Target, a helix-turn-helix DNA binding domain protein: MSLMTTDQRVAANVRAELARRRINRQALARAMGIGPMAISRRMSGQVSFSIAELYRVAEILKVDISALIAIDQAVAS

Starting nanobody binder, numbered sequentially along its chain: QVQLQESGGGLVQAGGSLRLSCAASGSTSSVFLMGWYRQAPGKEREFVAAISLGGRTKYRDSVKGRFTISRDNAKNTVYLQMNSLKPEDTAVYYCAAVEYSGGRLYRYWGQGTQVTVSS

The predicted pose of the binder on its target:
């Protein structure tokens, strides 16, 4: 497998930031005000995070949006 | 749709400075990153600098310490301050904006502004 979709990479980045902080996905879901199924579907890549949701995640985790949508992917032509 | 308009290019002697501007208009609500690329004749377009809405920056190694990217959120405008210019900085400079929507990245380009650095 040589390529992931953008939303799969975004979901992986969110999971990585949670792991670094030892924050479980249910805690993130509560902070975002969404249910357990909603967070699970986004974390698996079944449903894409919206940009508004990603800004909310970035705020909760105290990271720049570029940690969730990698600058290298965004600036590649 | 996002429209980008660059300005500020020109002819400058080595060691000089220029400030590029890029104004974004249109449907910009999902744009999270803006930046600059450049392309010299016979070369591939290359990344120069980018800035996120949160102010996080990234630079090409060869321009670090000489170029500074900044953002004026009220004007939807990004700037590239280019100091200590060298002949190898000669290129067409393109503004770029990146939008994340529907799980996909969309890239928008300006038409470019010429920067020429004479020795």
């Amino acid at each position: 497998m040589s390529l992931m979709t953008t939303d799969q990479r975004v979901a992986a980045n969110v999971r990585a930031e949670l792991a670094r902080r030892r924050i479980n996905r249910q805690a993130l879901a509560r902070a975002m005000g969404i249910g357990p199924m909603a967070i699970s579907r986004r974390m698996s890549g079944q449903v894409s995070f919206s940009i508004a949701e990603l800004y909310r995640v970035a705020e909760i985790l105290k990271v720049d949006i570029s940690a969730l949508i990698a600058i290298d992917q965004a600036v590649a032509s | 749709q996002v429209q980008l308009q660059e300005s500020g290019g020109g002819l400058v002697q080595a060691g000089g400075s220029l400030r590029l501007s890029c104004a974004a208009s249109g449907s910009t609500s999902s744009v999270f990153l803006m930046g600059w690329y450049r392309q010299a004749p016979g070369k591939e377009r290359e990344f120069v600098a980018a800035i996120s809405l949160g102010g996080r920056t990234k630079y090409r190694d060869s321009v670090k310490g000489r170029f500074t990217i900044s953002r004026d959120n009220a004007k939807n405008t990004v700037y590239l301050q280019m100091n200590s210019l060298k002949p190898e900085d000669t290129a067409v400079y393109y503004c770029a904006a990146v939008e994340y929507s529907g799980g996909r990245l969309y890239r928008y380009w300006g038409q470019g502004t010429q920067v020429t650095v004479s020795s």

All structures and binding outcomes described here are computed predictions, not measurements.

## Round 1

Problem: Binder Ser30 in CDR1 grazes target Ile51, while Tyr100 in CDR3 lies against target Thr6, Val10, Ile51, Leu54 and Ile69. If p.Ser30Ile + p.Tyr100Val were the only difference from the starting design, the current parent, would predicted binding remain the same?

Solution: No, it is predicted to decrease sharply, so the parent stays. The variant has no reliable placement on the target. Valine is probably too short to cover this largely hydrophobic helical patch, although Ile30 may contribute.

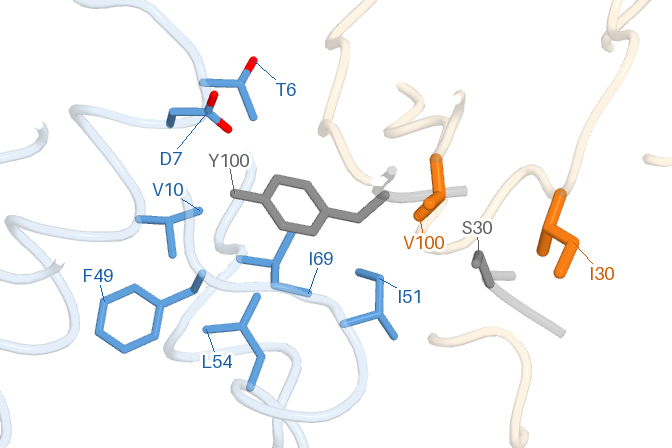
Binder p.Tyr100Val + p.Ser30Ile near target Val10, Ile51 and Leu54, with old side chains gray, new ones orange and target residues blue. Here and below, any dashes link polar atoms that lie close in one sampled model; a bond that most other predictions lack is treated as absent in the text.

## Round 2

Problem: In the binder's CDR3, Tyr100 covers that patch, Gly102 brushes target Ser48, and Leu105 meets target Thr6. What consequence does p.Tyr100Trp + p.Gly102Ser + p.Leu105Arg have for binding?

Solution: Predicted binding becomes much weaker, and the parent is kept. The new contacts are uncertain. Tryptophan may be too bulky, or arginine's charge may be unwelcome where leucine sat.

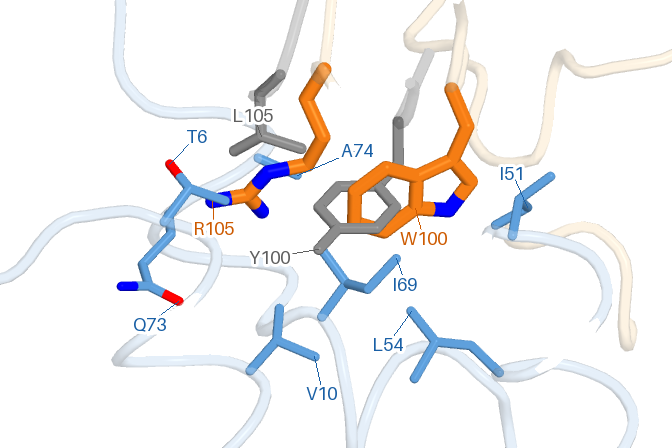
Binder p.Tyr100Trp + p.Leu105Arg, overlaid on the parent's pose, near target Thr6, Val10 and Ile69.

## Round 3

Problem: Binder Phe32 in CDR1 rests on target Ile65, Ile69 and Ala74. Binder Lys58 in CDR2 touches target Ile71 and forms a salt bridge with Asp72. Does p.Phe32Ile + p.Lys58Arg raise binding?

Solution: It doesn't; it greatly lowers predicted binding, and neither replacement is kept. No dependable complex emerges. Arginine preserves the charge, making the lost aromatic ring a plausible cause, though the effects cannot be separated.

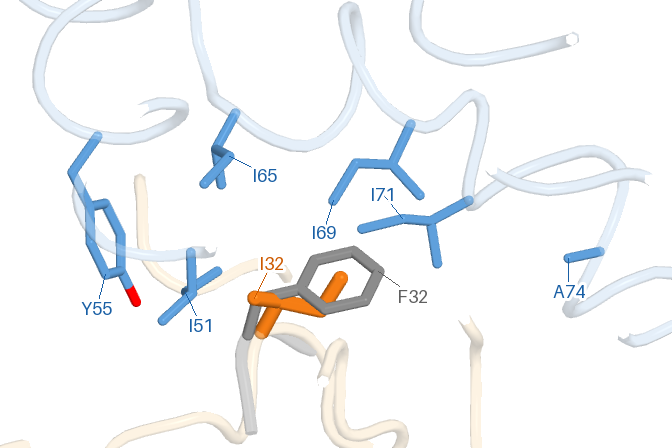
Binder p.Phe32Ile near target Ile65, Ile69 and Ala74.

## Round 4

Problem: Binder Ser52 in CDR2 hydrogen-bonds to Asp64 in a target loop, and binder Leu105 contacts target Thr6. What is p.Ser52Thr + p.Leu105Arg likely to do to binding?

Solution: It is expected to diminish it severely, so the parent stands. The binder's position is unresolved. Threonine's extra methyl could crowd the hydrogen bond, and Arg105 again puts a charge in place of a nonpolar contact.

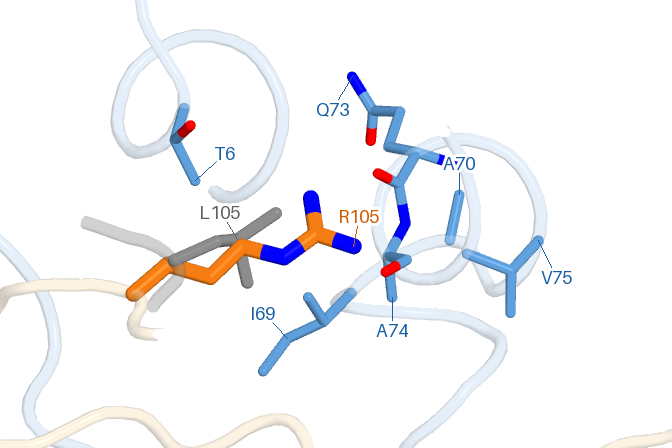
Binder p.Leu105Arg, overlaid on the parent's pose, near target Thr6, Gln73 and Ala74.

## Round 5

Problem: Binder Leu33 in CDR1 touches target Ile71 and Ala74, while binder Lys58 pairs with target Asp72. Could p.Leu33Phe + p.Lys58Val cost the binder some of its grip?

Solution: Yes, the modelled grip loosens greatly, and the pair is dropped. No convincing bound arrangement appears. Valine cannot form the salt bridge, and phenylalanine may crowd the target helix.

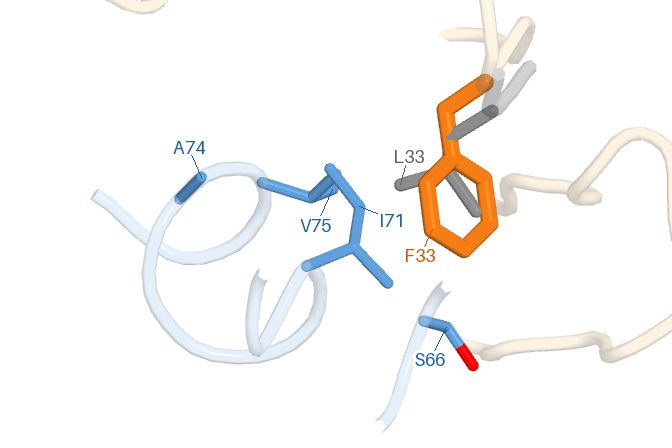
Binder p.Leu33Phe near target Ile71, Ala74 and Val75.

## Round 6

Problem: Binder Tyr100 occupies the hydrophobic patch, and Arg107, also in CDR3, hydrogen-bonds to the target backbone at Ala74 and Ala76. If p.Tyr100Ile + p.Arg107Ile were the only difference from the parent, would binding remain the same?

Solution: No, it is predicted to fall steeply, and the parent remains. The variant's contacts cannot be assigned. Isoleucine offers neither a broad ring nor side-chain hydrogen bonds, so both sites may suffer.

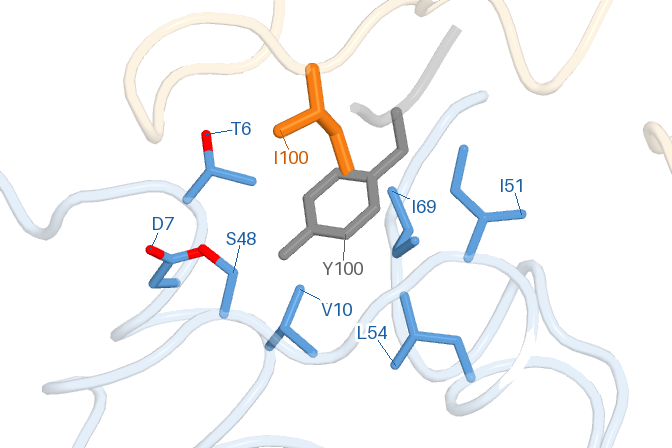
Binder p.Tyr100Ile near target Val10, Ile51 and Leu54.

## Round 7

Problem: In the binder's CDR3, Gly103 skims target Thr6, Asp7 and Ser48, Arg104 has no lasting partner, and Leu105 meets target Thr6. What consequence does p.Gly103Ser + p.Arg104Tyr + p.Leu105Phe have for binding?

Solution: Computed binding becomes far weaker, leaving the parent in place. There is no trustworthy bound structure. Added bulk at binder positions 103 and 105 might keep the loop from settling against the target.

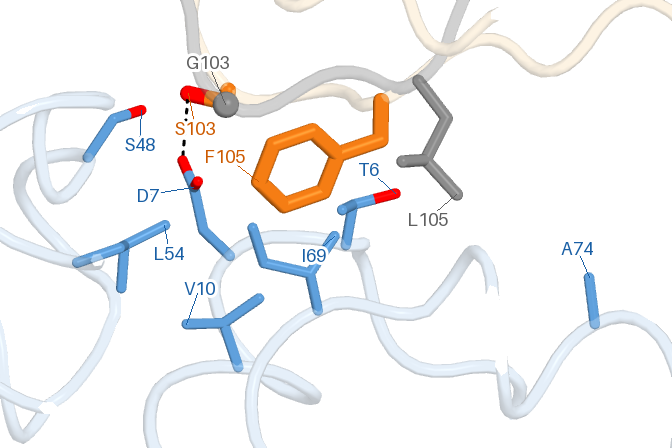
Binder p.Leu105Phe + p.Gly103Ser near target Thr6, Asp7 and Ser48.

## Round 8

Problem: Binder Ser30 just reaches target Ile51, and binder Lys58 engages target Ile71 and Asp72. Does p.Ser30Asp + p.Lys58Met raise binding?

Solution: It doesn't; it lowers predicted binding, so the parent is retained. How the variant sits is unclear. Methionine keeps a long side chain but loses the charge that suits target Asp72, and binder Asp30 may also be unfavorable beside a nonpolar residue.

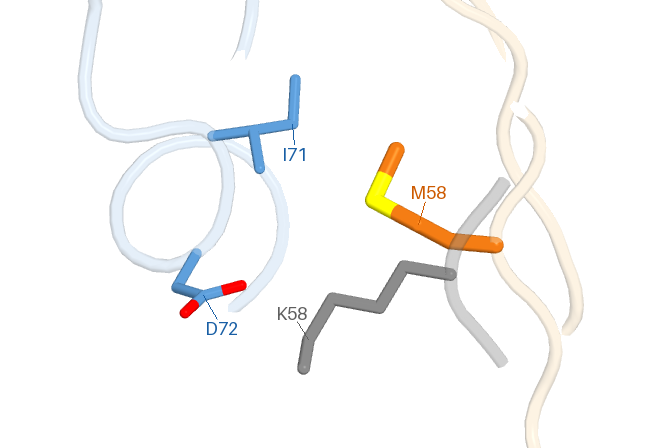
Binder p.Lys58Met near target Ile71 and Asp72.

## Round 9

Problem: Binder Ser30 lies at the edge of target Ile51, and binder Leu53 in CDR2 leans on target Tyr55. What is p.Ser30Gly + p.Leu53Val likely to do to binding?

Solution: It is expected to enhance it, and this variant becomes the parent. Gly30 and Val53 keep the same partners. Binder Tyr100 now touches target Phe49 and hydrogen-bonds to its backbone, while binder Phe32 trades target Ala74 for Ser66. Binder Leu33 and framework Phe47 lose target Ile71 and Val75, respectively. The smaller residues may together let the binder settle differently.

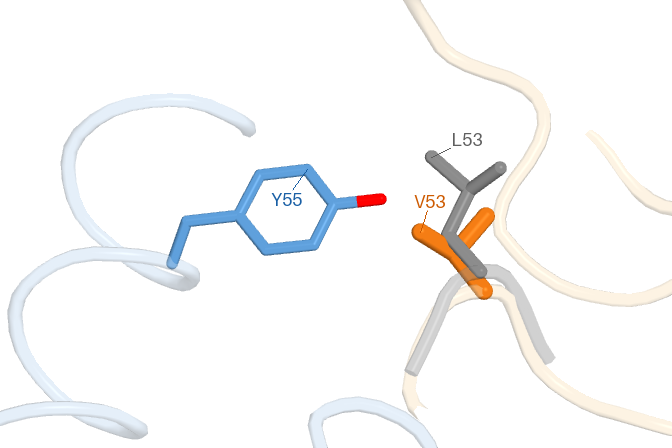
Binder p.Leu53Val beside target Tyr55.

## Round 10

Problem: In the binder's CDR2, Gly54 lightly contacts target Asp64, and Arg56 lies against it. Could p.Gly54Asn + p.Arg56Asn cost the binder some of its grip?

Solution: Yes, the predicted grip loosens greatly, and the parent stays. Both asparagines contact target Asp64, and Asn54 adds a hydrogen bond to the backbone of target Ile65. These contacts do not explain the loss; perhaps the loop needs glycine's backbone freedom.

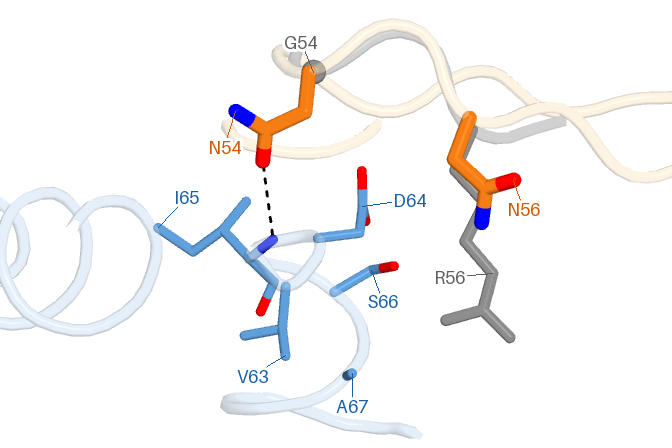
Binder p.Arg56Asn + p.Gly54Asn near target Asp64 and Ile65.

## Round 11

Problem: Binder Phe32 touches target Ile65, Ser66 and Ile69, and binder Val53 meets target Tyr55. If p.Phe32Trp + p.Val53Ile were the only difference from the parent, would binding remain the same?

Solution: No, it is predicted to increase, making this the new parent. Trp32 keeps those partners and adds target Ile71 and Ala74, while Ile53 stays against target Tyr55. Binder Leu33 and Lys58 pick up target Ile71, and binder Phe47 regains target Val75, although binder Tyr100 loses target Phe49. The larger ring probably fills this hydrophobic surface better, but Ile53 may share the credit.

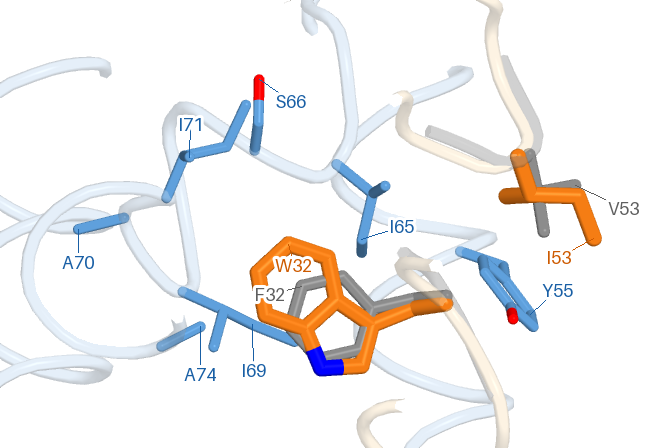
Binder p.Phe32Trp + p.Val53Ile near target Tyr55, Ile65, Ile69 and Ile71.

## Round 12

Problem: Binder Ser29 in CDR1 brushes target Ile51 and Tyr55, and binder Ser52 hydrogen-bonds to target Asp64. What consequence does p.Ser29Thr + p.Ser52Asn have for binding?

Solution: Modelled binding becomes weaker, and neither replacement is carried forward. Asn52 still bonds to target Asp64, but Thr29 has no stable contact and binder Trp32 loses target Ser66. The larger side chains may nudge the loops out of place.

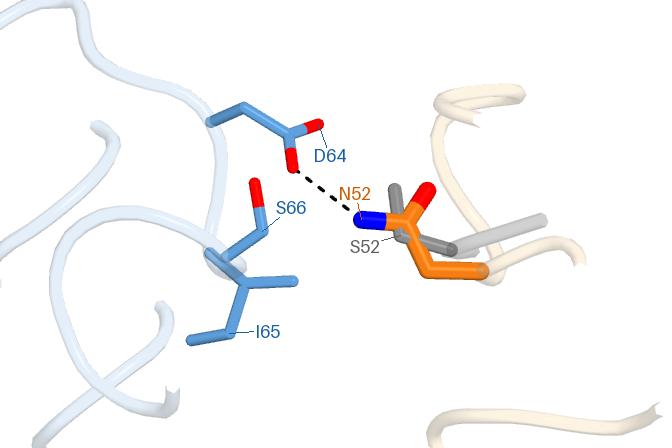
Binder p.Ser52Asn near target Asp64, Ile65 and Ser66.

## Round 13

Problem: Binder Gly103 grazes target Thr6, Asp7 and Ser48, and binder Leu105 now rests on target Thr6 and Ala74. Does p.Gly103Met + p.Leu105Ile raise binding?

Solution: It doesn't; predicted binding drops sharply, and the parent stands. The complex is too uncertain to read. Methionine may not fit where glycine approaches the target, and isoleucine's different branching could also matter.

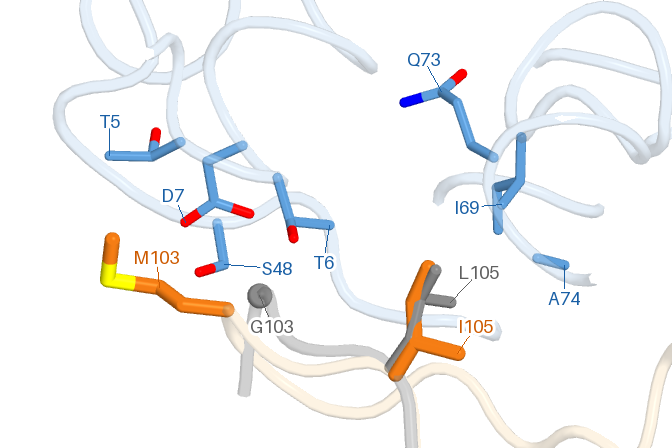
Binder p.Leu105Ile + p.Gly103Met near target Thr6, Asp7 and Ala74.

## Round 14

Problem: Binder Gly102 skims target Ser48, binder Leu105 touches target Thr6 and Ala74, and binder Arg107 bonds to the target backbone at Ala74 and Ala76. What is p.Gly102Thr + p.Leu105Asn + p.Arg107Val likely to do to binding?

Solution: It is expected to diminish it greatly, so the parent is kept. No clear binding position emerges. A stiffer loop, poorer nonpolar contact and lost hydrogen bonds could all contribute.

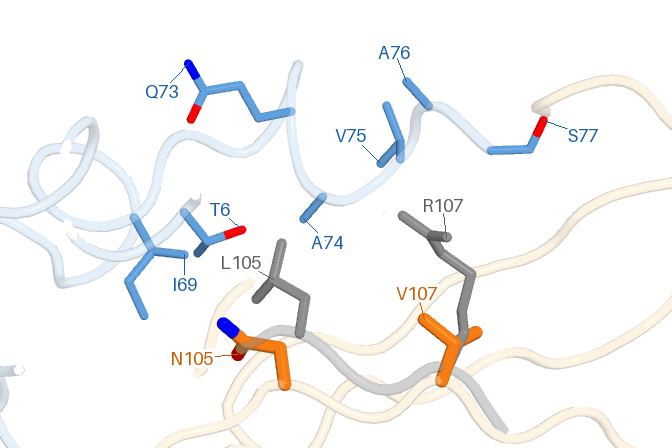
Binder p.Leu105Asn + p.Arg107Val, overlaid on the parent's pose, near target Thr6, Ala74 and Ala76.

## Round 15

Problem: Binder Trp32 spans target Ile65, Ser66, Ile69, Ile71 and Ala74, while binder Arg107 holds the nearby target backbone. Could p.Trp32Leu + p.Arg107Glu cost the binder some of its grip?

Solution: Yes, the computed grip loosens severely, and the pair is discarded. The variant cannot be placed reliably. Leucine covers less surface, and glutamate cannot donate hydrogen bonds to backbone carbonyls; either could explain the loss.

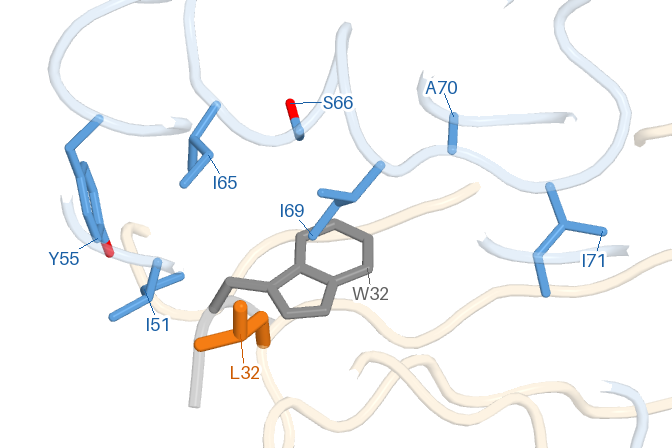
Binder p.Trp32Leu near target Ile65, Ile69 and Ile71.

## Round 16

Problem: In the binder's CDR2, Ile53 leans on target Tyr55, while Gly55 grazes target Asp64 and Arg56 rests against it. If p.Ile53Thr + p.Gly55Arg + p.Arg56Val were the only difference from the parent, would binding remain the same?

Solution: No, it is predicted to increase, and the variant becomes the parent. Thr53 hydrogen-bonds to target Tyr55, Val56 maintains contact with target Asp64, and Arg55 only brushes it. The new bond may help, and Arg55 may preserve positive charge near the aspartate, but no replacement is tested alone.

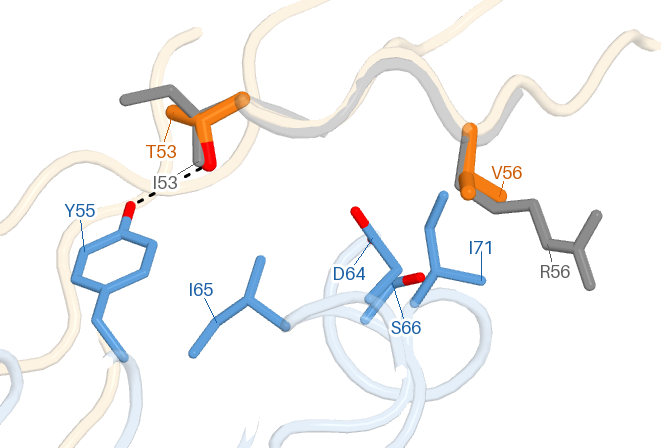
Binder p.Arg56Val + p.Ile53Thr near target Tyr55 and Asp64.

## Round 17

Problem: Binder Tyr100 covers target Thr6, Val10, Ile51, Leu54 and Ile69, and binder Gly102 just reaches target Ser48. What consequence does p.Tyr100Arg + p.Gly102Phe have for binding?

Solution: Predicted binding becomes much weaker, and the parent remains. The new interface is unresolved. Burying a charge in the hydrophobic patch is probably costly, and phenylalanine may distort the loop.

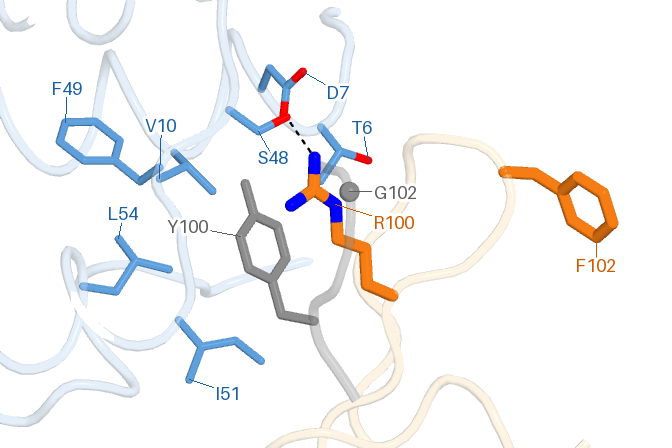
Binder p.Tyr100Arg + p.Gly102Phe near target Val10, Ser48 and Ile51.

## What this target wants

The best design comes from round 16 and is predicted to bind far better than the start, with a confidently modelled interface. It carries p.Ser30Gly + p.Phe32Trp + p.Leu53Thr + p.Gly55Arg + p.Arg56Val.

Final binder: QVQLQESGGGLVQAGGSLRLSCAASGSTSGVWLMGWYRQAPGKEREFVAAISTGRVTKYRDSVKGRFTISRDNAKNTVYLQMNSLKPEDTAVYYCAAVEYSGGRLYRYWGQGTQVTVSS

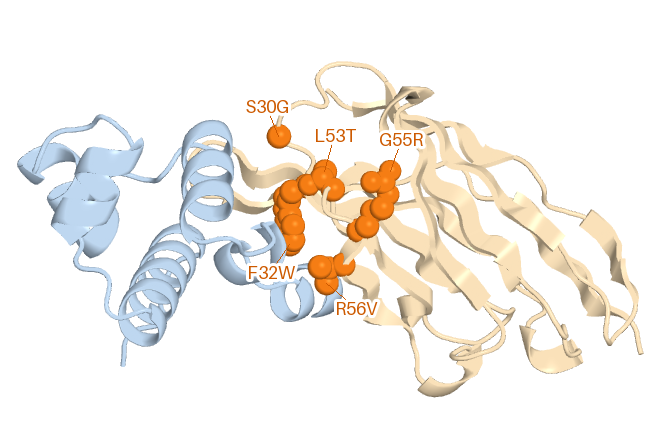
The final complex, with the target pale blue, the binder pale orange and side chains that differ from the start as orange spheres.

The predictions favor aromatic binder residues on the target's hydrophobic helices: Tyr100 against target Val10, Ile51 and Leu54, and Trp32 against target Ile65, Ile69 and Ile71. Binder Leu33, Phe47, Val98 and Leu105 supply further nonpolar contact.

Around these, they favor well-placed polar groups: binder Ser52 for target Asp64, binder Lys58 for target Asp72, and binder Tyr37 and Arg107 for the target backbone at Val75 and Ala74. Binder position 53 accepts valine, isoleucine or threonine beside target Tyr55, and position 56 need not be charged.

Because replacements always come in groups, individual warnings are inferences. The predictions favor keeping binder glycines 54, 102 and 103, the last of which makes a backbone hydrogen bond with target Asp7 in the final design. They argue against replacing binder Tyr100 or Leu105, removing the ring at 32, enlarging Ser52, or giving up Lys58 or Arg107.